# Nanobody mutations at the surface of a RelE/ParE family toxin

A tyrosine on one of the target's helices stood out in the binding site, where it met both the CDR1 and CDR3 loops of the starting nanobody. Around it lay a hydrophobic patch and a pair of acidic side chains. The target was a RelE/ParE family toxin from a type II toxin-antitoxin system of Sphingobacteriaceae. Binding was never measured, and all structures and outcomes described here are computed predictions.

Target sequence: MAKRLVISKKAYTDIDKIVEFNNYRNKSKTYSEKFIKNLQKQLTLLVKHPLIGKHTDMPDTLLLVWDNYYIFYIDNEDTIEIRSIYHQRENVPFK

Starting nanobody: DVQLVESGGGVVQPGGSLRLSCVASGYRFRFLEMGWYRQAPGKEREKVAHITPGGDTTYADSAKGRFTISRDESKNTVYLQMNSLRPEDTAAYYCRAKNVITLETYWGQGTLVTVSS

Here is the predicted structure of the unmutated complex.
């Protein structure tokens, strides 16, 4: 049975920042709408295949590298919880 | 979790107008596709209109040309402007929100619209 997808408050803030940056840079919502659709599709795939991420030094915390982004998530018994999303050039708080 | 509160229903004569409102709380509105559904007694709930976070709209055939869905980001509110109302528009109207990232769906409690002489 597929696990439920949960987005943390921090991860929503991260997504909001990505959306705002792309809207500003592109003077358009088109890229951000594509980004959201592709993110939704990638997270659906992650729920189906939660072991595609890399293990980190943090217990239960996994890393998915997608496009130019790092997606940190926890694979729980009943949920896949997205903890944060960083662009690959950022200093990340996890290994 | 998203909480949805509808308002604006009431009794109106045929040919009249009503404006429904739905306030969304507890979440970031920009990630919600919003919509209106309706259910008359003894019938299945049916789509009336949807509006995406980007403002793209779709309408059921029964609503086209008479109903307009819109959203106000500053008030976290979606509206349904209903014009040229007919008795067959009598129903409970429900606000629906869908999170475009998780695909989770949320419903309001509904507001009653009665179109009668």
């Amino acid at each position: 049975m597929a696990k439920r997808l949960v987005i943390s408050k921090k991860a929503y803030t991260d997504i909001d920042k990505i959306v705002e940056f792309n809207n500003y840079r592109n003077k358009s919502k088109t890229y951000s709408e594509k980004f959201i659709k592709n993110l939704q599709k990638q997270l659906t795939l992650l729920v189906k295949h939660p072991l595609i991420g890399k293990h980190t030094d943090m217990p239960d915390t996994l890393l998915l590298v997608w496009d130019n982004y790092y997606i940190f998530y926890i694979d729980n018994e009943d949920t896949i919880e997205i903890r944060s999303i960083y662009h690959q050039r950022e200093n990340v708080p996890f290994k | 979790d998203v909480q949805l509160v509808e308002s604006g229903g009431g009794v109106v004569q045929p040919g009249g107008s009503l404006r429904l409102s739905c306030v969304a709380s507890g979440y970031r509105f920009r990630f919600l596709e919003m919509g209106w559904y309706r259910q008359a007694p003894g019938k299945e709930r049916e789509k009336v209109a949807h509006i995406t976070p980007g403002g793209d709209t779709t309408y059921a055939d029964s609503a086209k040309g008479r109903f307009t869905i819109s959203r106000d980001e500053s008030k976290n509110t979606v509206y349904l402007q209903m014009n040229s109302l007919r008795p067959e528009d009598t129903a409970a109207y429900y606000c629906r929100a869908k999170n475009v990232i998780t695909l989770e769906t949320y419903w309001g409690q509904g507001t009653l619209v009665t179109v009668s002489s």

Each variant carried a single nanobody mutation and was compared with the baseline, the best design up to that point.

## CDR1 and CDR3 along the target helices

Arg30→Lys in CDR1 scored about level with the starting design and was not kept. Arginine had formed salt bridges with target Asp16 and Glu20, whereas the shorter lysine paired only with Asp16. A salt bridge also appeared between binder Asp1 and target Arg4. Keeping a positive charge beside the acidic pair may have been sufficient.

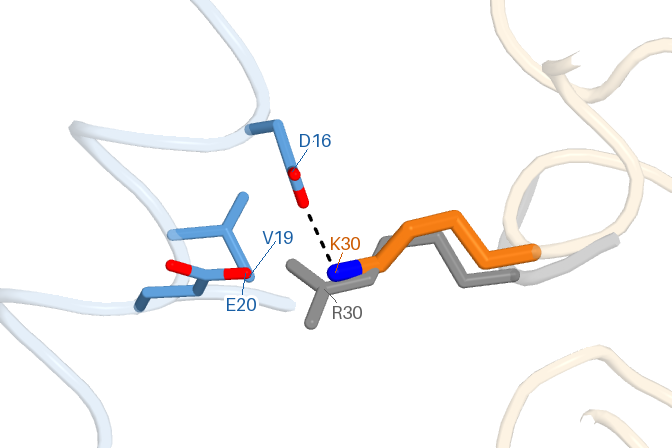
Arg30→Lys, with the old side chain in gray, the new one in orange, and target Asp16, Val19 and Glu20 in blue. Dashes in these pictures mark polar contacts in a single prediction; the description keeps to bonds found in a majority of the models.

Ile101→Asn in CDR3 produced a large predicted loss. Isoleucine had rested against target Ile7, Tyr12 and Ile15, and the variant could not be placed reliably on the toxin. A polar amide probably suited this hydrophobic patch poorly, since it would shed water without finding good hydrogen-bond partners.

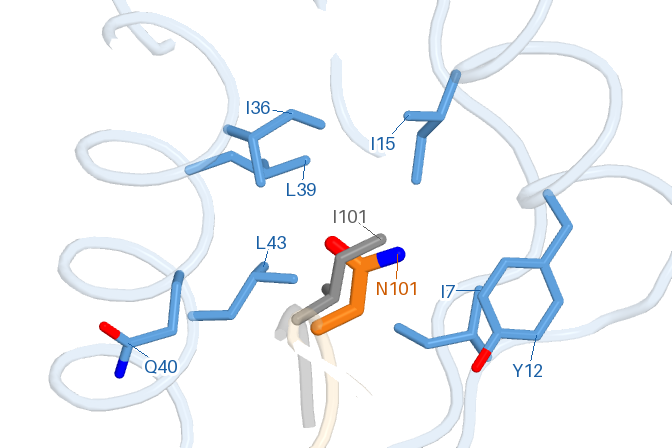
Ile101→Asn, overlaid on the baseline pose, near target Ile7, Tyr12, Ile15 and Ile36.

Asn99→Leu, also in CDR3, scored below the baseline. Asparagine had made a hydrogen bond to target Tyr12, while leucine only grazed that residue. The two side chains are similar in size, which suggested that the polar group was what mattered.

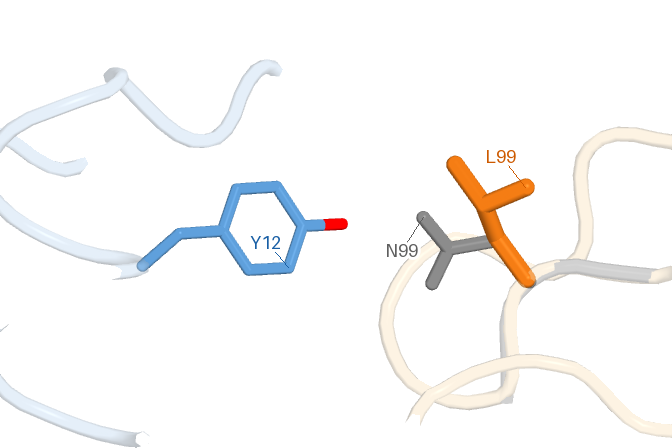
Asn99→Leu beside target Tyr12.

Further along CDR3, Leu103→Phe was predicted to weaken binding greatly. Leucine had lain against target Gln40, but with phenylalanine the arrangement of the complex became uncertain. A larger, rigid ring may have been difficult to fit against this helix.

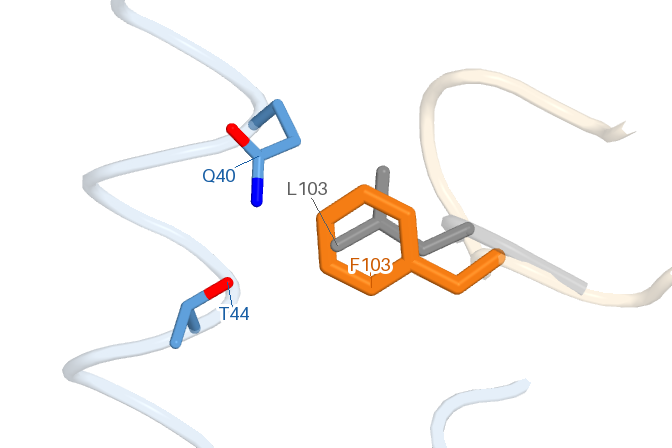
Leu103→Phe with target Gln40 and Thr44.

Arg28→Gly in CDR1 gave a predicted gain and became the baseline. It removed a hydrogen bond to target Thr13 and a salt bridge with Asp16, leaving only a faint contact with Tyr12. Elsewhere, binder Asp1 paired with target Arg4, and binder Ile101 lost its contact with Tyr12. These changes did not readily explain the gain, although glycine may have allowed a more favorable loop shape.

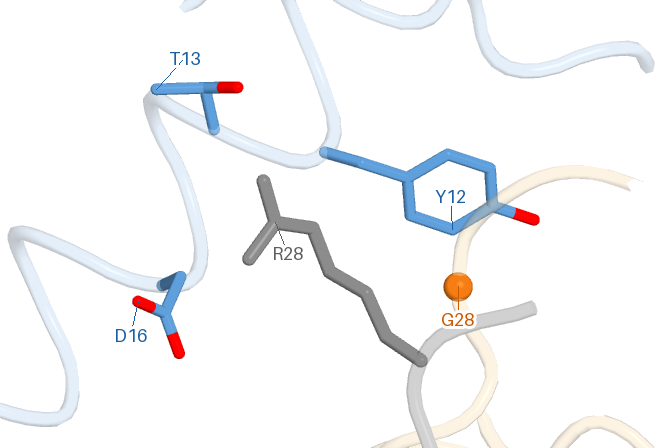
Arg28→Gly near target Tyr12, Thr13 and Asp16.

## The target strand and the surroundings of Tyr12

Thr102→Ser in CDR3 was inferior to the new baseline by the score. Threonine had fitted against Leu5 and Ile7 on the target strand, and serine hardly reached either. Binder Phe31 also lost contact with target Asp16. Serine keeps the hydroxyl but lacks the methyl group, which probably supplied the useful nonpolar contact.

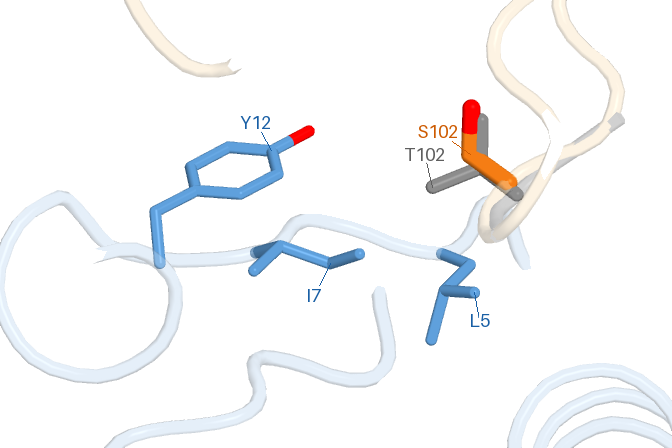
Thr102→Ser with target Leu5, Ile7 and Tyr12.

Gly28→Phe scored far below the baseline. The ring settled against target Tyr12, which glycine had only brushed, and binder Val100 and Ile101 gained contacts with target Ile36 and Tyr12, respectively. However, binder Asp1 lost its salt bridge to Arg4, binder Tyr27 parted from target Lys9, and Ile101 parted from Ile36. Binder Asp56 also came close to the like-charged target Glu33. The added bulk appeared to have shifted the wider interface.

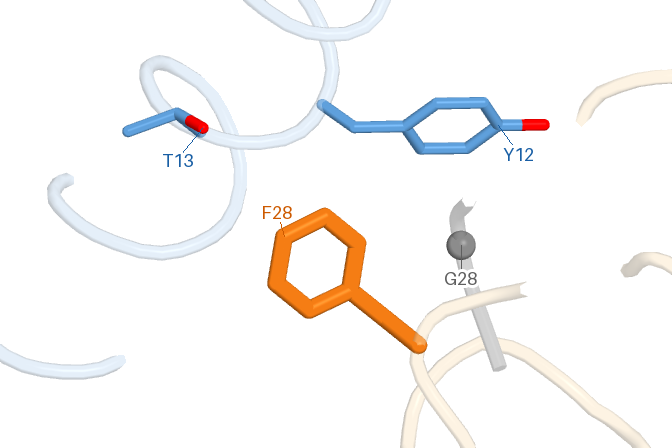
Gly28→Phe beside target Tyr12 and Thr13.

Phe31→Trp in CDR1 left the score essentially unchanged and was not adopted. Like phenylalanine, tryptophan contacted target Tyr12, Ile15 and Ile36. It also reached Val19 and replaced packing against Asp16 with a hydrogen bond, while binder Arg30 lost its own packing against Asp16. These gains and losses may have canceled.

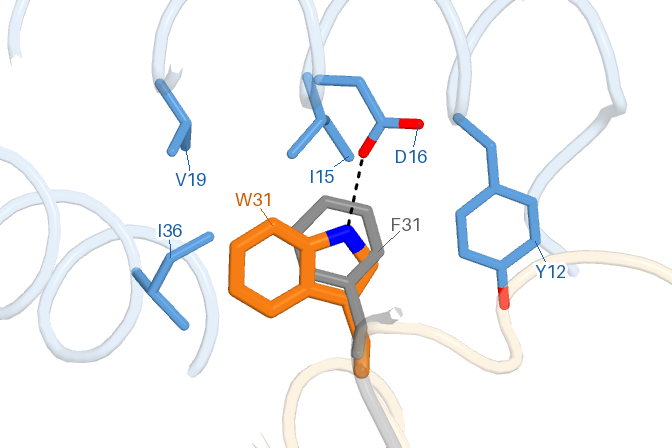
Phe31→Trp among target Tyr12, Ile15, Asp16, Val19 and Ile36.

## The hydrophobic patch and its polar rim

Leu103→Tyr was expected to hurt binding substantially. Tyrosine preserved leucine's contact with target Gln40 and added a hydrogen bond to it, so the contacts did not account for the loss. Together with the phenylalanine variant, it suggested that aromatic rings fitted poorly here.

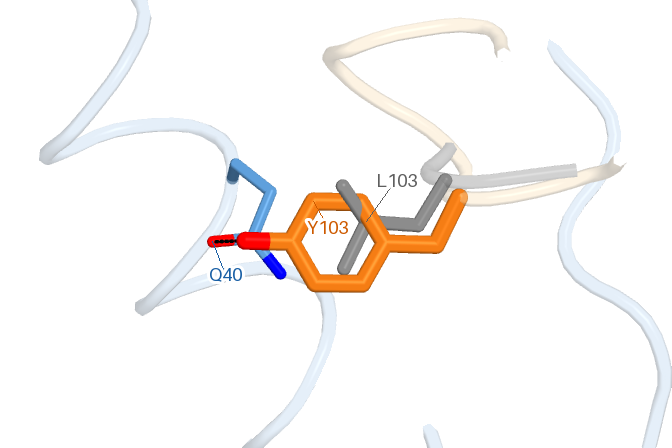
Leu103→Tyr beside target Gln40.

Phe31→Tyr was predicted to strengthen binding and joined Gly28 in the baseline. The ring stayed against target Tyr12, Ile15 and Ile36, and the residue now formed hydrogen bonds with both the side chain and the backbone of Asp16. The added hydroxyl probably satisfied polar groups at the edge of the patch at little cost in space. The bulkier tryptophan had also bonded to Asp16, though not to its backbone, so geometry seemed to matter.

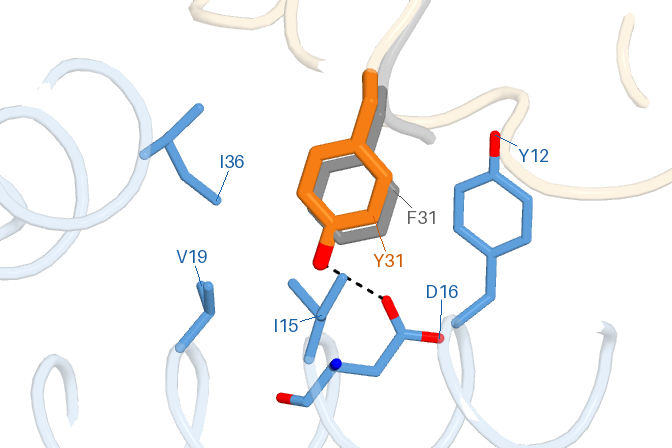
Phe31→Tyr among target Tyr12, Ile15, Asp16, Val19 and Ile36.

A large predicted loss followed from Ile101→Val. In this baseline, isoleucine contacted target Ile7, Ile15, Ile36 and Leu39, and valine retained all but Ile15. Because valine is nonpolar and only one carbon smaller, the patch appeared to need a side chain long enough to fill it as well as a hydrophobic one.

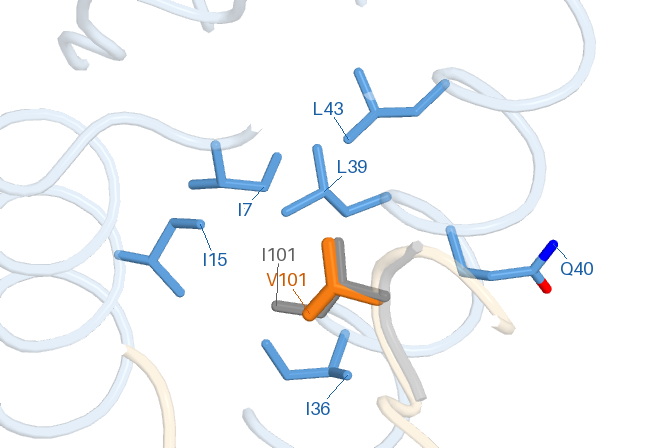
Ile101→Val with target Ile7, Ile15, Ile36 and Leu39.

Arg30→Met was far inferior by the score. Arginine had been salt-bridged to target Asp16 and Glu20, and the methionine variant yielded no dependable model of the complex. Methionine is long and flexible like the tolerated lysine, which pointed to the missing charge as the likely cause.

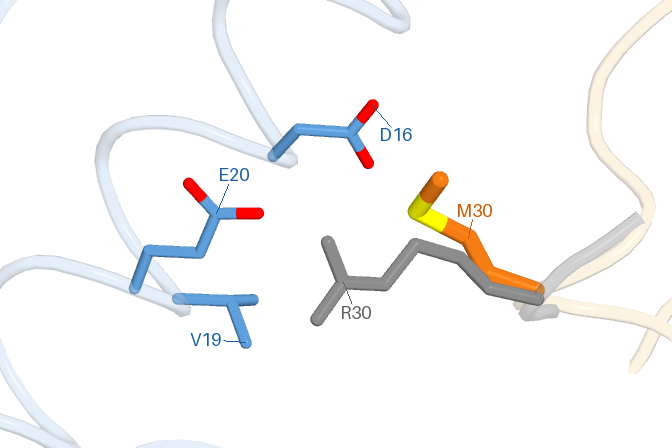
Arg30→Met, overlaid on the baseline pose, near target Asp16, Val19 and Glu20.

Leu103→Tyr, repeated with binder Tyr31 now present, scored below the baseline. Tyrosine lay against target Gln40 as leucine had, this time without a hydrogen bond. The contacts again gave no clear explanation, but the outcome was consistent with a preference for the smaller aliphatic side chain.

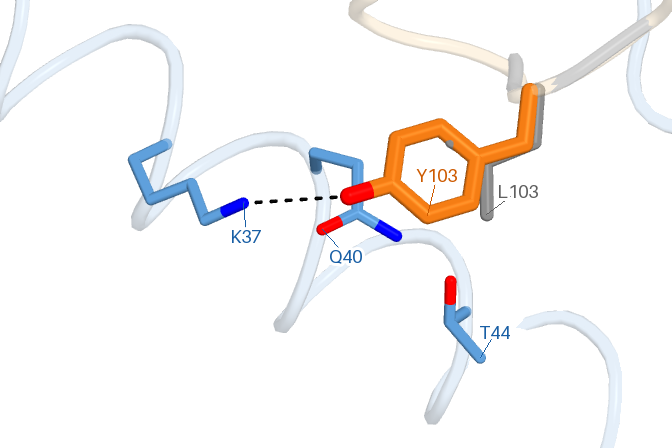
Leu103→Tyr with target Lys37, Gln40 and Thr44.

## Loop positions facing target Tyr12

Gly28→Trp was predicted to weaken binding. The indole made fuller contact with target Tyr12 than glycine had. As with phenylalanine, covering more of the tyrosine brought no benefit, perhaps because a side chain here restricted the CDR1 loop.

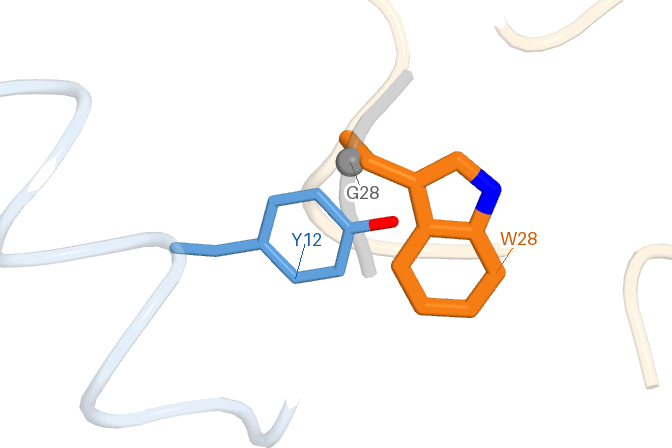
Gly28→Trp beside target Tyr12.

Asn99→Val resulted in a predicted loss. The hydrogen bond to target Tyr12 gave way to a marginal contact, although binder Glu104 gained a hydrogen bond to the backbone of target Leu5. Both nonpolar replacements of Asn99 had now scored lower, supporting a role for its bond to the tyrosine.

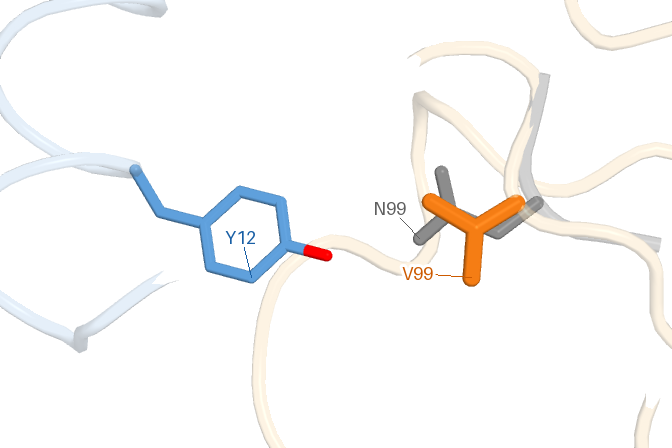
Asn99→Val next to target Tyr12.

Gly28→Pro was expected to hurt. Proline also sat more closely against target Tyr12 than glycine did. It is much smaller than the aromatic residues but constrains the backbone, so glycine's advantage may have come from conformational freedom as well as size.

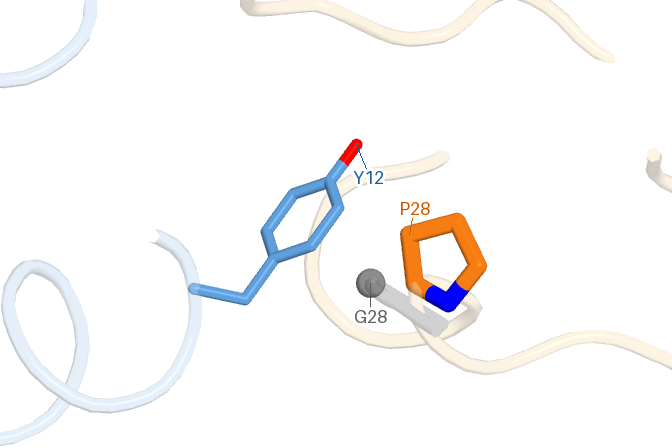
Gly28→Pro with target Tyr12.

## The CDR3 periphery and the acidic pair

Val100→Ile in CDR3 scored on a par with the baseline, and valine was retained. Valine had only skimmed target Ile36 and Gln40, whereas isoleucine made firmer contact with Ile36. A one-carbon difference thus seemed to matter far less here than at neighboring position 101.

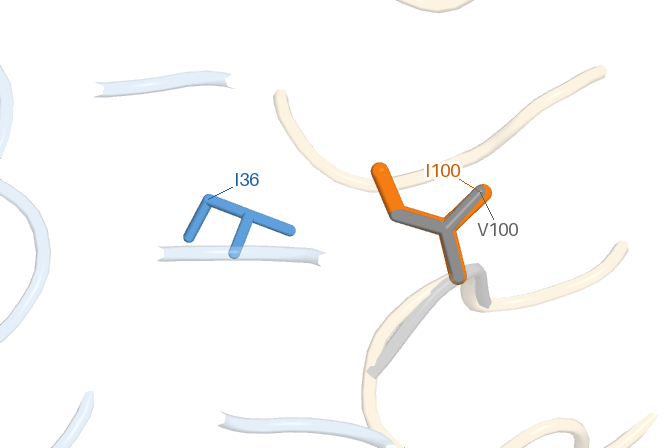
Val100→Ile beside target Ile36.

Thr105→Val in CDR3 made no appreciable difference to the score and was not carried forward. Neither residue maintained contact with the target, which probably explained why exchanging a hydroxyl for a methyl group was neutral.

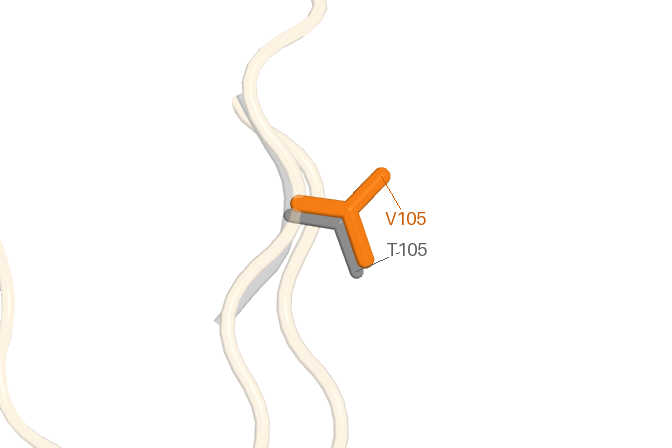
Thr105→Val in the nanobody.

Arg30→Gln was inferior to the baseline by the score. The salt bridges with target Asp16 and Glu20 were replaced by a hydrogen bond to Asp16. A neutral polar group could still engage the acidic surface, but it apparently could not substitute for a positive charge.

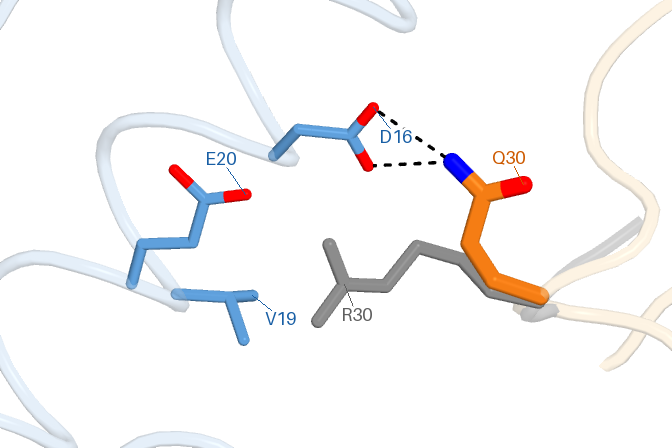
Arg30→Gln near target Asp16, Val19 and Glu20.

## The interface as a whole

The best design combined Arg28→Gly and Phe31→Tyr. It scored far above the starting nanobody, and its interface was predicted with confidence.

Final nanobody: DVQLVESGGGVVQPGGSLRLSCVASGYGFRYLEMGWYRQAPGKEREKVAHITPGGDTTYADSAKGRFTISRDESKNTVYLQMNSLRPEDTAAYYCRAKNVITLETYWGQGTLVTVSS

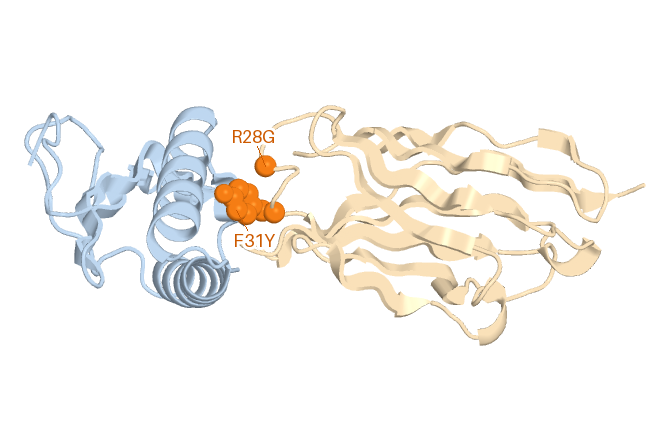
The final complex, with the target in pale blue, the binder in pale orange and the side chains changed from the start as orange spheres.

The predictions favored a binder that filled the hydrophobic patch and matched its polar rim. At the center, binder Ile101 reached target Ile7, Ile15, Ile36 and Leu39, while binder Tyr31 combined ring packing with hydrogen bonds to target Asp16. Around them, the preferred binder residues were arginine or lysine at position 30 beside the acidic pair, asparagine at 99 for target Tyr12, threonine at 102 against the strand, leucine at 103 against target Gln40, and glycine at 28. Binder Asp1, Tyr27 and Glu104 also contacted the target but were not varied, and positions 100 and 105 each tolerated a modest change.

The predictions disfavored shortening Ile101 or making it polar, removing the charge at position 30, making position 99 nonpolar, and trimming the methyl group from Thr102. They also argued against aromatic rings at 103 and bulky or rigid residues at 28, even where these added contact with the target.